Client: Which surface of the target does this nanobody cover?

Consultant: The target is a BolA-like protein, and the modelled site spans parts of its helices, a loop and a strand, with acidic side chains beside a hydrophobic patch. All structures and changes in binding here are computed, not measured.

Client: The target sequence is: MTAFPKFLLCAFVMVTSNDLSKKLEEAFNATYVQVEDNSDGCGNKFSVIVVSAAFEGQGLLQRQRAVNEVLRDEMATIHALQMKTWTPAQFEQKKSQGSAEN

The starting nanobody is: EVQLVESGGGLVQPGGSLRLSCAASGFTLSYYSMSWVRQAPGKGLEWIGRILASGTLRYNPSLESLVTISRDNSKNTLYLQMNSLRAEDTATYYCARTAIIISPSGIERKMDVWGQGTTVTVSS

Predicted structure:
């Protein structure tokens, strides 16, 4: 077997931001999902925002565990996953804070 | 208290159209998946479709051409538009809220709030 270029090896890791977004939206019935691919196109590093009423009453660790459970199959190939897990109320507060900085 | 109240049912002629409403109180409707379900006399429940919190729509394939689900978040109200109605569409129509339950055993979906229903009769 010959060594493949790093880019060719990455092409066999097929997790996309769209795949993650659709899965998170369905699993949490999310009001908002944002998935940013932080990789060089290899699909192994992502940042996610998931906004859901399902997180109400859940501590941060519980929320993160739920996201990891939903993405269990994808975590086999994801090297880094940064996540923000907000309730709809928290999301509205974050948007207001961003707007007020002007 | 969390409540759903359907309205807009009544008698309609075959081929006619009707729009049903489902008013939500005690919670923000757009934070949940909302479904329409119907039950014809003597029959089981039939799922019509749902609108996800994101606004994404899902329909029963057999009914997709006949119905449209929408919501008005400013009125906290869900709608079901029905067209080309037939006698077989005679049923009680319910709206339901779906909650996502997070527990140590995993994530599950549950229709946890139902309205009382509104009756549609299609007859000449």
């Amino acid at each position: 077997m010959t060594a493949f270029p790093k880019f060719l090896l990455c092409a066999f890791v097929m997790v996309t931001s769209n795949d993650l977004s659709k899965k998170l939206e369905e699993a949490f019935n999310a009001t908002y999902v944002q998935v940013e691919d932080n990789s060089d196109g290899c699909g192994n590093k992502f940042s996610v925002i998931v906004v859901s009423a399902a997180f109400e009453g859940q501590g941060l660790l519980q929320r993160q565990r739920a996201v990891n459970e939903v993405l269990r199959d994808e975590m086999a190939t994801i090297h880094a996953l940064q996540m923000k897990t907000w309730t709809p109320a928290q999301f509205e507060q974050k948007k207001s804070q961003g707007s007020a900085e002007n | 208290e969390v409540q759903l109240v359907e309205s807009g049912g009544g008698l309609v002629q075959p081929g006619g159209s009707l729009r049903l409403s489902c008013a939500a109180s005690g919670f923000t409707l757009s934070y949940y998946s909302m479904s329409w379900v119907r039950q014809a006399p003597g029959k089981g429940l039939e799922w019509i479709g749902r609108i996800l919190a994101s606004g994404t729509l899902r329909y029963n394939p057999s009914l997709e051409s006949l119905v449209t689900i929408s919501r008005d978040n400013s009125k906290n109200t869900l709608y079901l538009q029905m067209n080309s109605l037939r006698a077989e569409d005679t049923a009680t129509y319910y709206c339901a809220r779906t909650a996502i339950i997070i527990s140590p055993s995993g994530i599950e979906r549950k229709m946890d709030v139902w309205g009382q229903g509104t009756t549609v009769t299609v007859s000449s």

Numbering runs sequentially along each chain, and each design is compared with the incumbent, the best so far. Does binding go down with the binder replacements Y to R at position 31, L to T at position 52 and R to S at position 58?

Consultant: Yes, predicted binding drops sharply. Originally, binder Y31 rests on target P88, binder L52 skims the surface, and binder R58 forms a salt bridge with target E26. Serine cannot supply that charge, but the design has no reliable pose to confirm a cause.

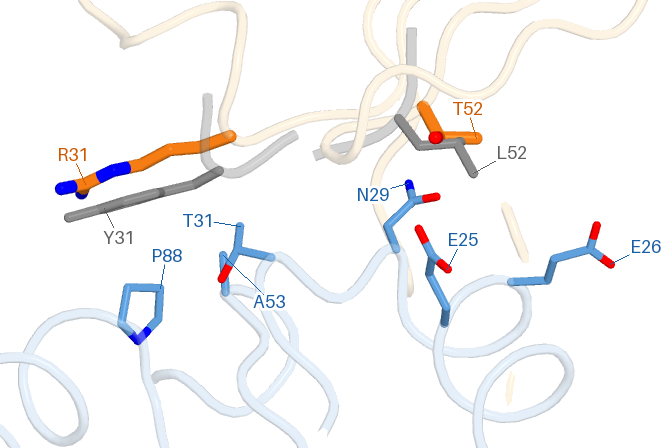
Y to R at position 31 and L to T at position 52 near target E25, N29 and P88, with old side chains gray, new ones orange and target residues blue. Throughout, dashed lines are the polar contacts of just the one model drawn; the text follows the consensus of the predictions, so the two can differ.

Client: Is the interaction likely to be reinforced by Y to K at position 31 and I to Y at position 100?

Consultant: No, it is predicted to be undermined. Binder I100 lies against target F28, N29 and A54, where tyrosine may be too bulky, and lysine removes the ring that meets target P88. The new contacts are uncertain.

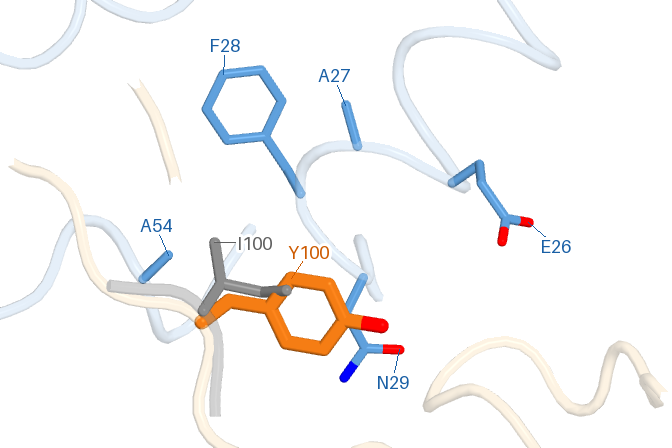
I to Y at position 100, beside target F28, N29 and A54.

Client: Characterise the outcome of I to R at position 102 and I to N at position 107.

Consultant: Severely impaired binding is predicted, with no dependable pose. Both isoleucines cover target F28 and A66, and binder I102 also reaches target A54, F55 and Q58. Charged or polar groups probably suit this largely hydrophobic patch poorly, since burying them costs their bonds to water.

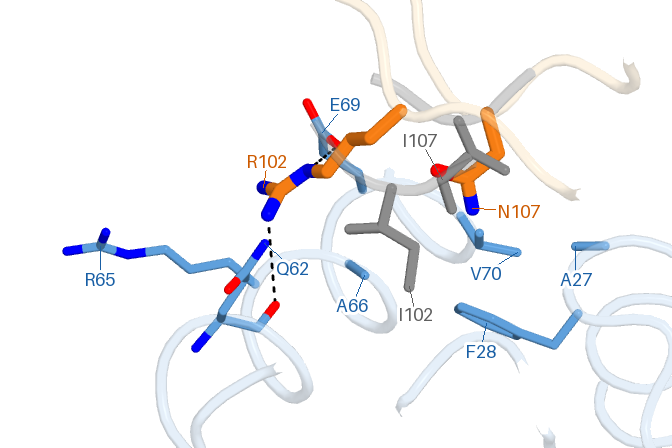
I to R at position 102 and I to N at position 107, near target F28, A66 and V70.

Client: What's the verdict on Y to W at position 31, S to V at position 33 and I to V at position 102?

Consultant: Indifferent: no real predicted change, so the incumbent stays. Binder V102 no longer reaches target F28 or F55, and binder T56 loses its hydrogen bond to target E25. Possibly in compensation, binder W31, V33 and I107 gain packing against target T31, N29 and V70, respectively.

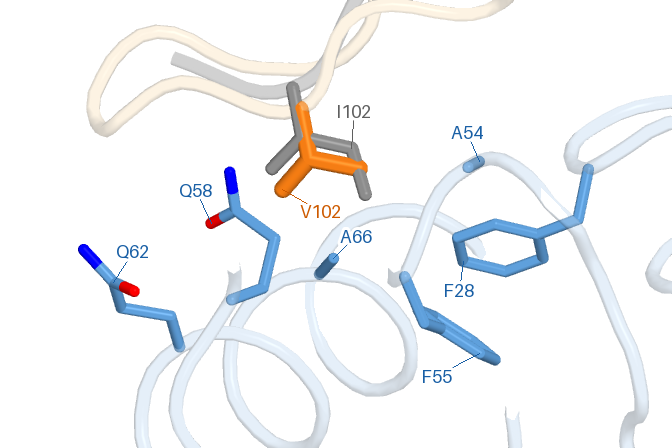
I to V at position 102, among target F28, A54, F55, Q58 and A66.

Client: Does binding fall after S to A at position 33 and L to T at position 57?

Consultant: No, it stays level in the prediction, and neither is kept. Binder residue 33 only grazes target N29 either way, and residue 57 has no lasting contact before or after.

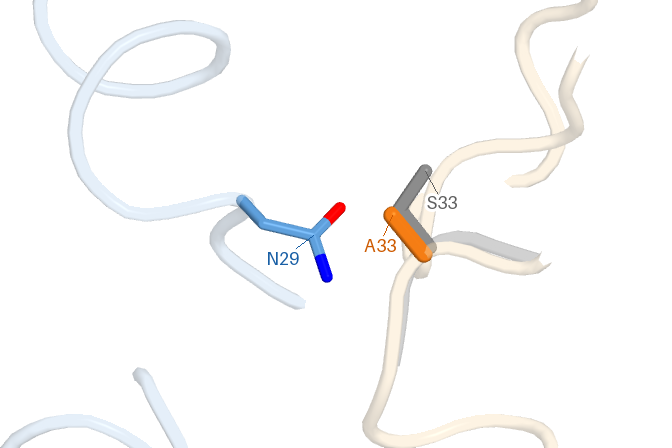
S to A at position 33, beside target N29.

Client: Are Y to N at position 32 and S to N at position 33 likely to reinforce the interaction?

Consultant: No, it is expected to be badly undermined. Binder Y32 leans on target A53, and asparagine may be a poor substitute for its broad ring. With no trustworthy pose, the effect at position 33 cannot be separated out.

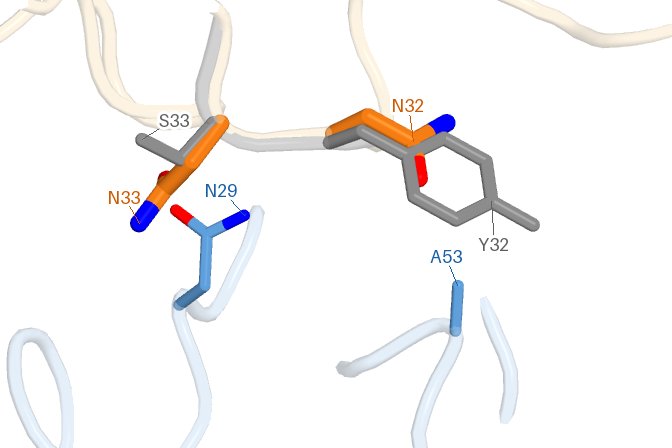
Y to N at position 32 and S to N at position 33, overlaid on the incumbent's pose near target N29 and A53.

Client: Describe the outcome of S to Y at position 33, L to V at position 52 and A to I at position 53.

Consultant: Greatly impaired binding, as modelled. Binder A53 fits against target N29 and T31, its backbone hydrogen bonding to that asparagine. Larger side chains at 33 and 53 could crowd this spot, though their placement is unresolved.

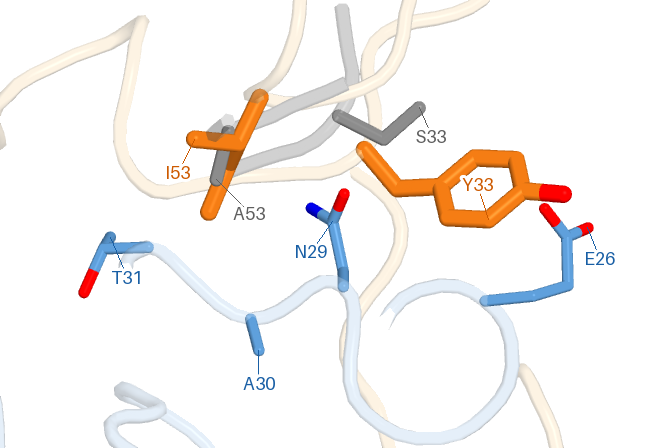
A to I at position 53 and S to Y at position 33, around target N29 and T31.

Client: What's the verdict on Y to A at position 31, L to Y at position 52 and I to S at position 102?

Consultant: Unfavorable: much weaker predicted binding, without a settled pose. Alanine removes the ring over target P88, and serine offers little to the patch around target F28, so lost packing is plausible. Binder Y52 may also contribute.

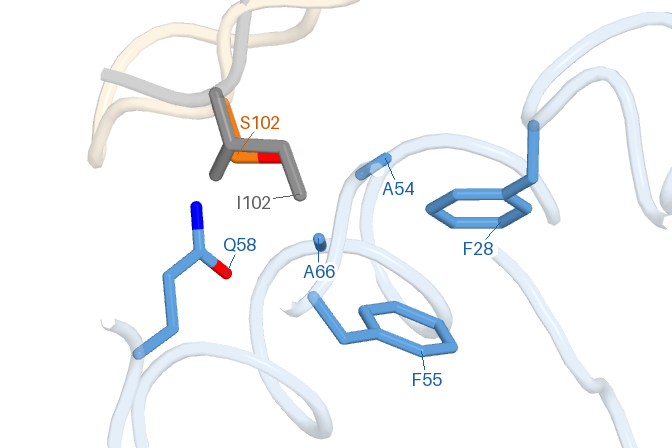
I to S at position 102, facing target F28, F55 and A66.

Client: Does binding go down with S to D at position 30, R to S at position 58 and R to I at position 109?

Consultant: Yes, computed binding falls steeply. Both arginines pair with target E26, while binder S30 merely brushes target T31. No clear pose emerges, but removing positive charges and adding a negative one probably mismatches this acidic region.

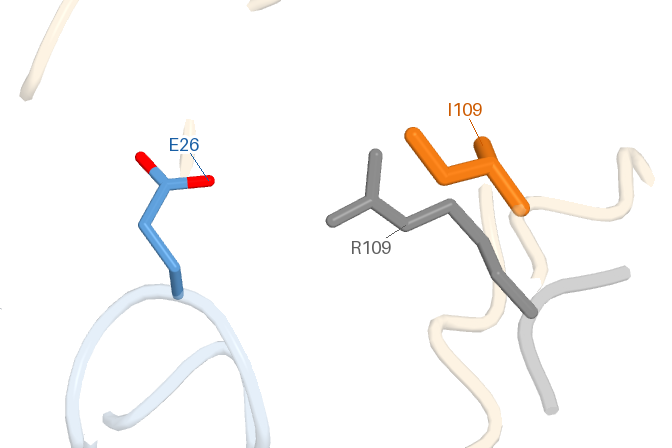
R to I at position 109, overlaid on the incumbent's pose beside target E26.

Client: Is the interaction likely to be reinforced by A to S at position 53 and S to R at position 54?

Consultant: Yes, it is predicted to be reinforced, and this becomes the incumbent. Binder S53 keeps alanine's contacts and adds hydrogen bonds to the side chain and backbone of target N29. Binder R54 stretches across target E25, A30 and T31, although positions 54 and 56 lose their hydrogen bonds to target E25. Either replacement could explain the gain.

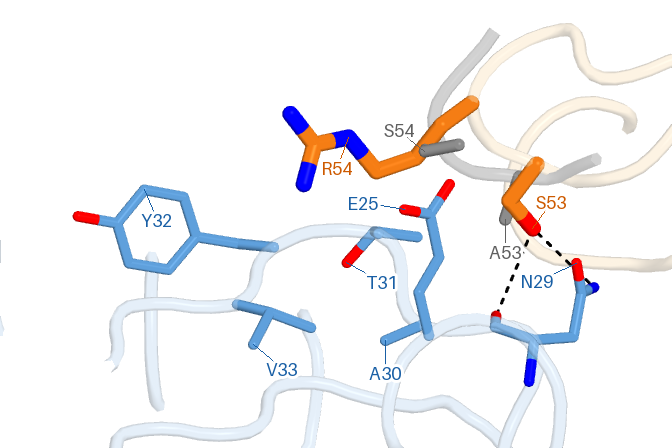
A to S at position 53 and S to R at position 54, near target E25, N29, A30 and T31.

Client: Characterise the effect of Y to N at position 31, R to W at position 54 and T to I at position 56.

Consultant: Heavily impaired binding is expected. In the incumbent, binder Y31 covers target T31 and P88, binder R54 lies along target E25, A30 and T31, and binder T56 hardly touches. Disturbing that packing may be responsible, but the new arrangement is unclear.

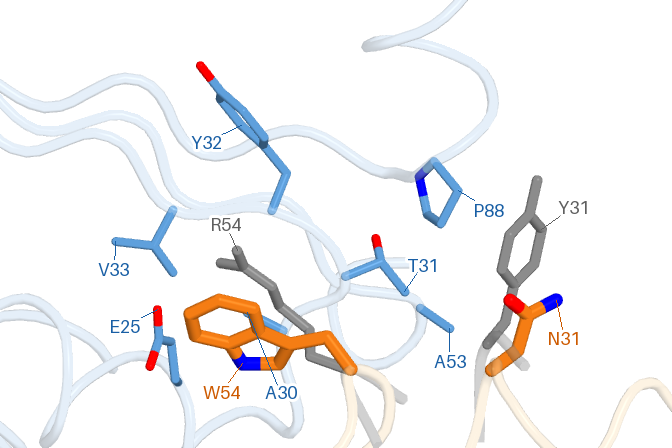
R to W at position 54 and Y to N at position 31, near target E25, T31 and P88.

Client: Your verdict on L to N at position 52, S to H at position 53 and I to W at position 102?

Consultant: Unfavorable: far weaker modelled binding, and no credible pose. Binder L52 and S53 both engage target N29, a fit their replacements may disrupt. Tryptophan may also overfill the space by target F28.

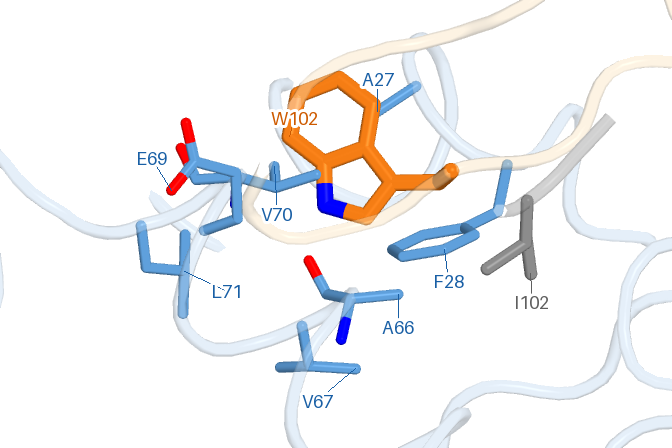
I to W at position 102, overlaid on the incumbent's pose near target F28, A66 and V70.

Client: Does binding decline after S to D at position 30, Y to R at position 31 and S to E at position 53?

Consultant: Yes, a large decline is predicted. The binder gives up its hydroxyl at target N29 and its ring at target P88, and the added acids could be repelled by the target's glutamates. That is inference, since the pose is undetermined.

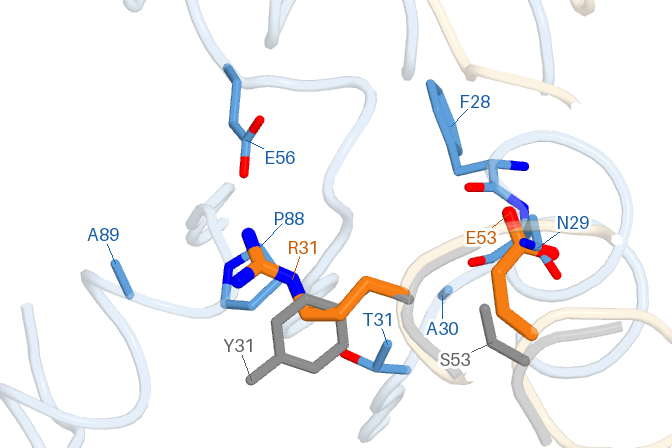
S to E at position 53 and Y to R at position 31, overlaid on the incumbent's pose near target N29, T31 and P88.

Client: Would L to Q at position 52, S to L at position 53 and R to Y at position 109 reinforce the interaction?

Consultant: No, the prediction has it strongly undermined, with no firm placement. Binder R109 holds target E26 through a salt bridge and a hydrogen bond to its backbone. Tyrosine lacks the charge, and leucine cannot reproduce serine's side-chain bonds to target N29, so both losses may matter.

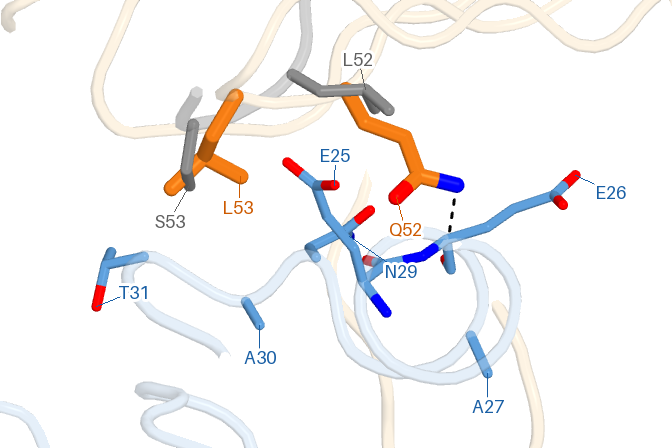
S to L at position 53 and L to Q at position 52, near target E25, E26 and N29.

Client: Characterise the outcome of S to L at position 33, L to R at position 52 and S to A at position 53.

Consultant: Improved predicted binding, and all three carry forward. Binder position 52 trades packing against target N29 for a salt bridge with target E25. That pairing plausibly outweighs the lost serine hydrogen bonds, though no design isolates it. Binder A53 retains its backbone bond to target N29, which binder L33, like the serine before it, scarcely reaches.

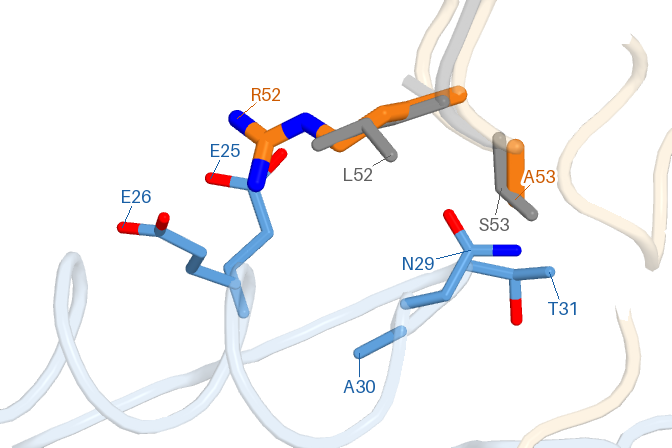
S to A at position 53 and L to R at position 52, near target E25, N29 and T31.

Client: What's the verdict on L to I at position 33, I to V at position 100 and E to S at position 108?

Consultant: Favorable: stronger computed binding, making this the incumbent. Binder I33 now sits against target N29, while binder V100 releases that residue and keeps target F28 and A54. Position 108 has no steady contact either way, so contacts explain no role for it. The credit cannot be divided.

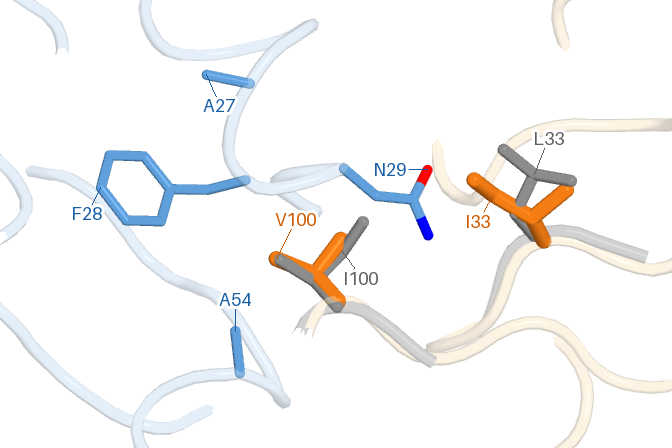
I to V at position 100 and L to I at position 33, beside target F28, N29 and A54.

Client: Does binding go down with I to S at position 33, A to H at position 53 and I to L at position 102?

Consultant: Yes, predicted binding goes down a long way. Yet binder S33 hydrogen bonds to target N29, binder H53 bonds to target E25 and the backbone of N29 and A30, and binder L102 keeps isoleucine's partners. Binder R52 and R54 even gain salt bridges, although R54 leaves target A30 and T31. These contacts do not readily explain the loss.

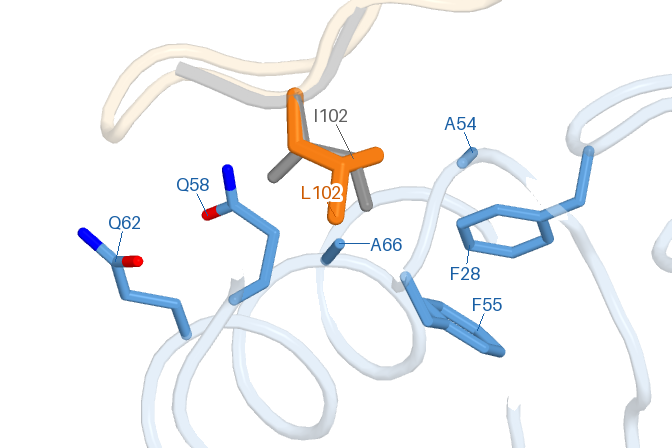
I to L at position 102, among target F28, A54, F55, Q58 and A66.

Client: Is the interaction likely to be reinforced by V to R at position 100 and I to V at position 102?

Consultant: No, it is expected to be greatly undermined, with no convincing pose. Arginine brings bulk and charge to where binder V100 meets target F28 and A54. It is the likelier cause, since binder V102 also appears in a level design, albeit with different companions.

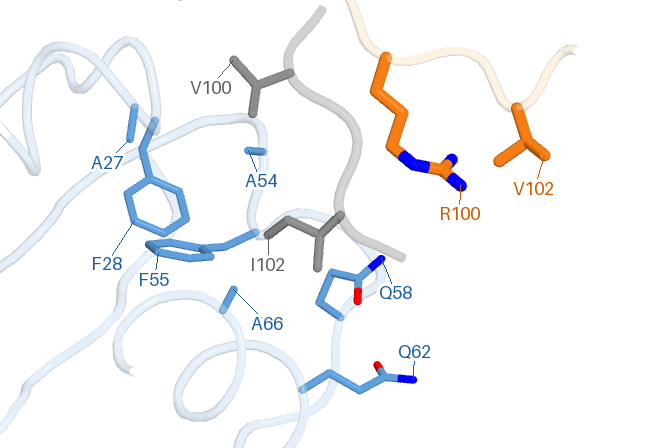
V to R at position 100 and I to V at position 102, overlaid on the incumbent's pose near target F28, A54 and A66.

Client: Which design is best overall?

Consultant: The incumbent, predicted to bind far better than the start. It carries S to I at position 33, L to R at position 52, S to R at position 54, I to V at position 100 and E to S at position 108.

Its sequence is: EVQLVESGGGLVQPGGSLRLSCAASGFTLSYYIMSWVRQAPGKGLEWIGRIRARGTLRYNPSLESLVTISRDNSKNTLYLQMNSLRAEDTATYYCARTAVIISPSGISRKMDVWGQGTTVTVSS

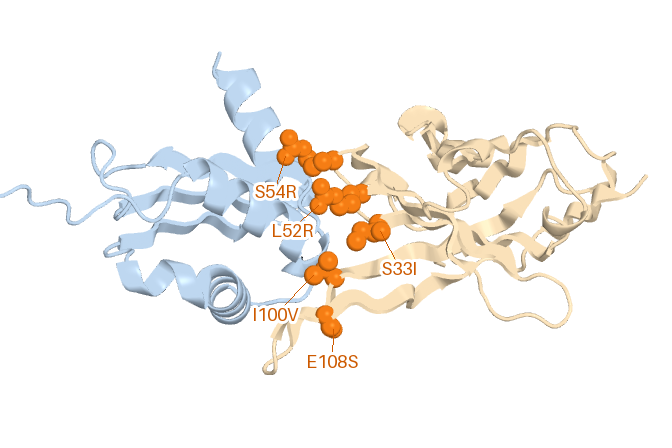
The whole final complex, with the target pale blue, the binder pale orange and side chains that differ from the start as orange spheres.

Client: What does this target want from a binder?

Consultant: The predictions favor medium-sized aliphatic side chains in CDR3, with binder V100, I102 and I107 covering the patch around target F28, A54 and A66. Near target E25 and E26 they favor arginines: binder R52 for a salt bridge, R54 for packing and R109 for a hydrogen bond to the target backbone. Binder R58 is best retained too, though its initial salt bridge is not among the final contacts.

At target N29, they favor a small residue at binder position 53, alanine or serine, with binder I33 alongside. Aromatic rings at binder positions 31 and 32 cover target T31, P88 and A53.

They disfavor designs with larger side chains at binder position 53, polar or oversized ones on the hydrophobic patch, or loss of those rings or arginines. Because every design combines replacements, each single-position preference remains an inference.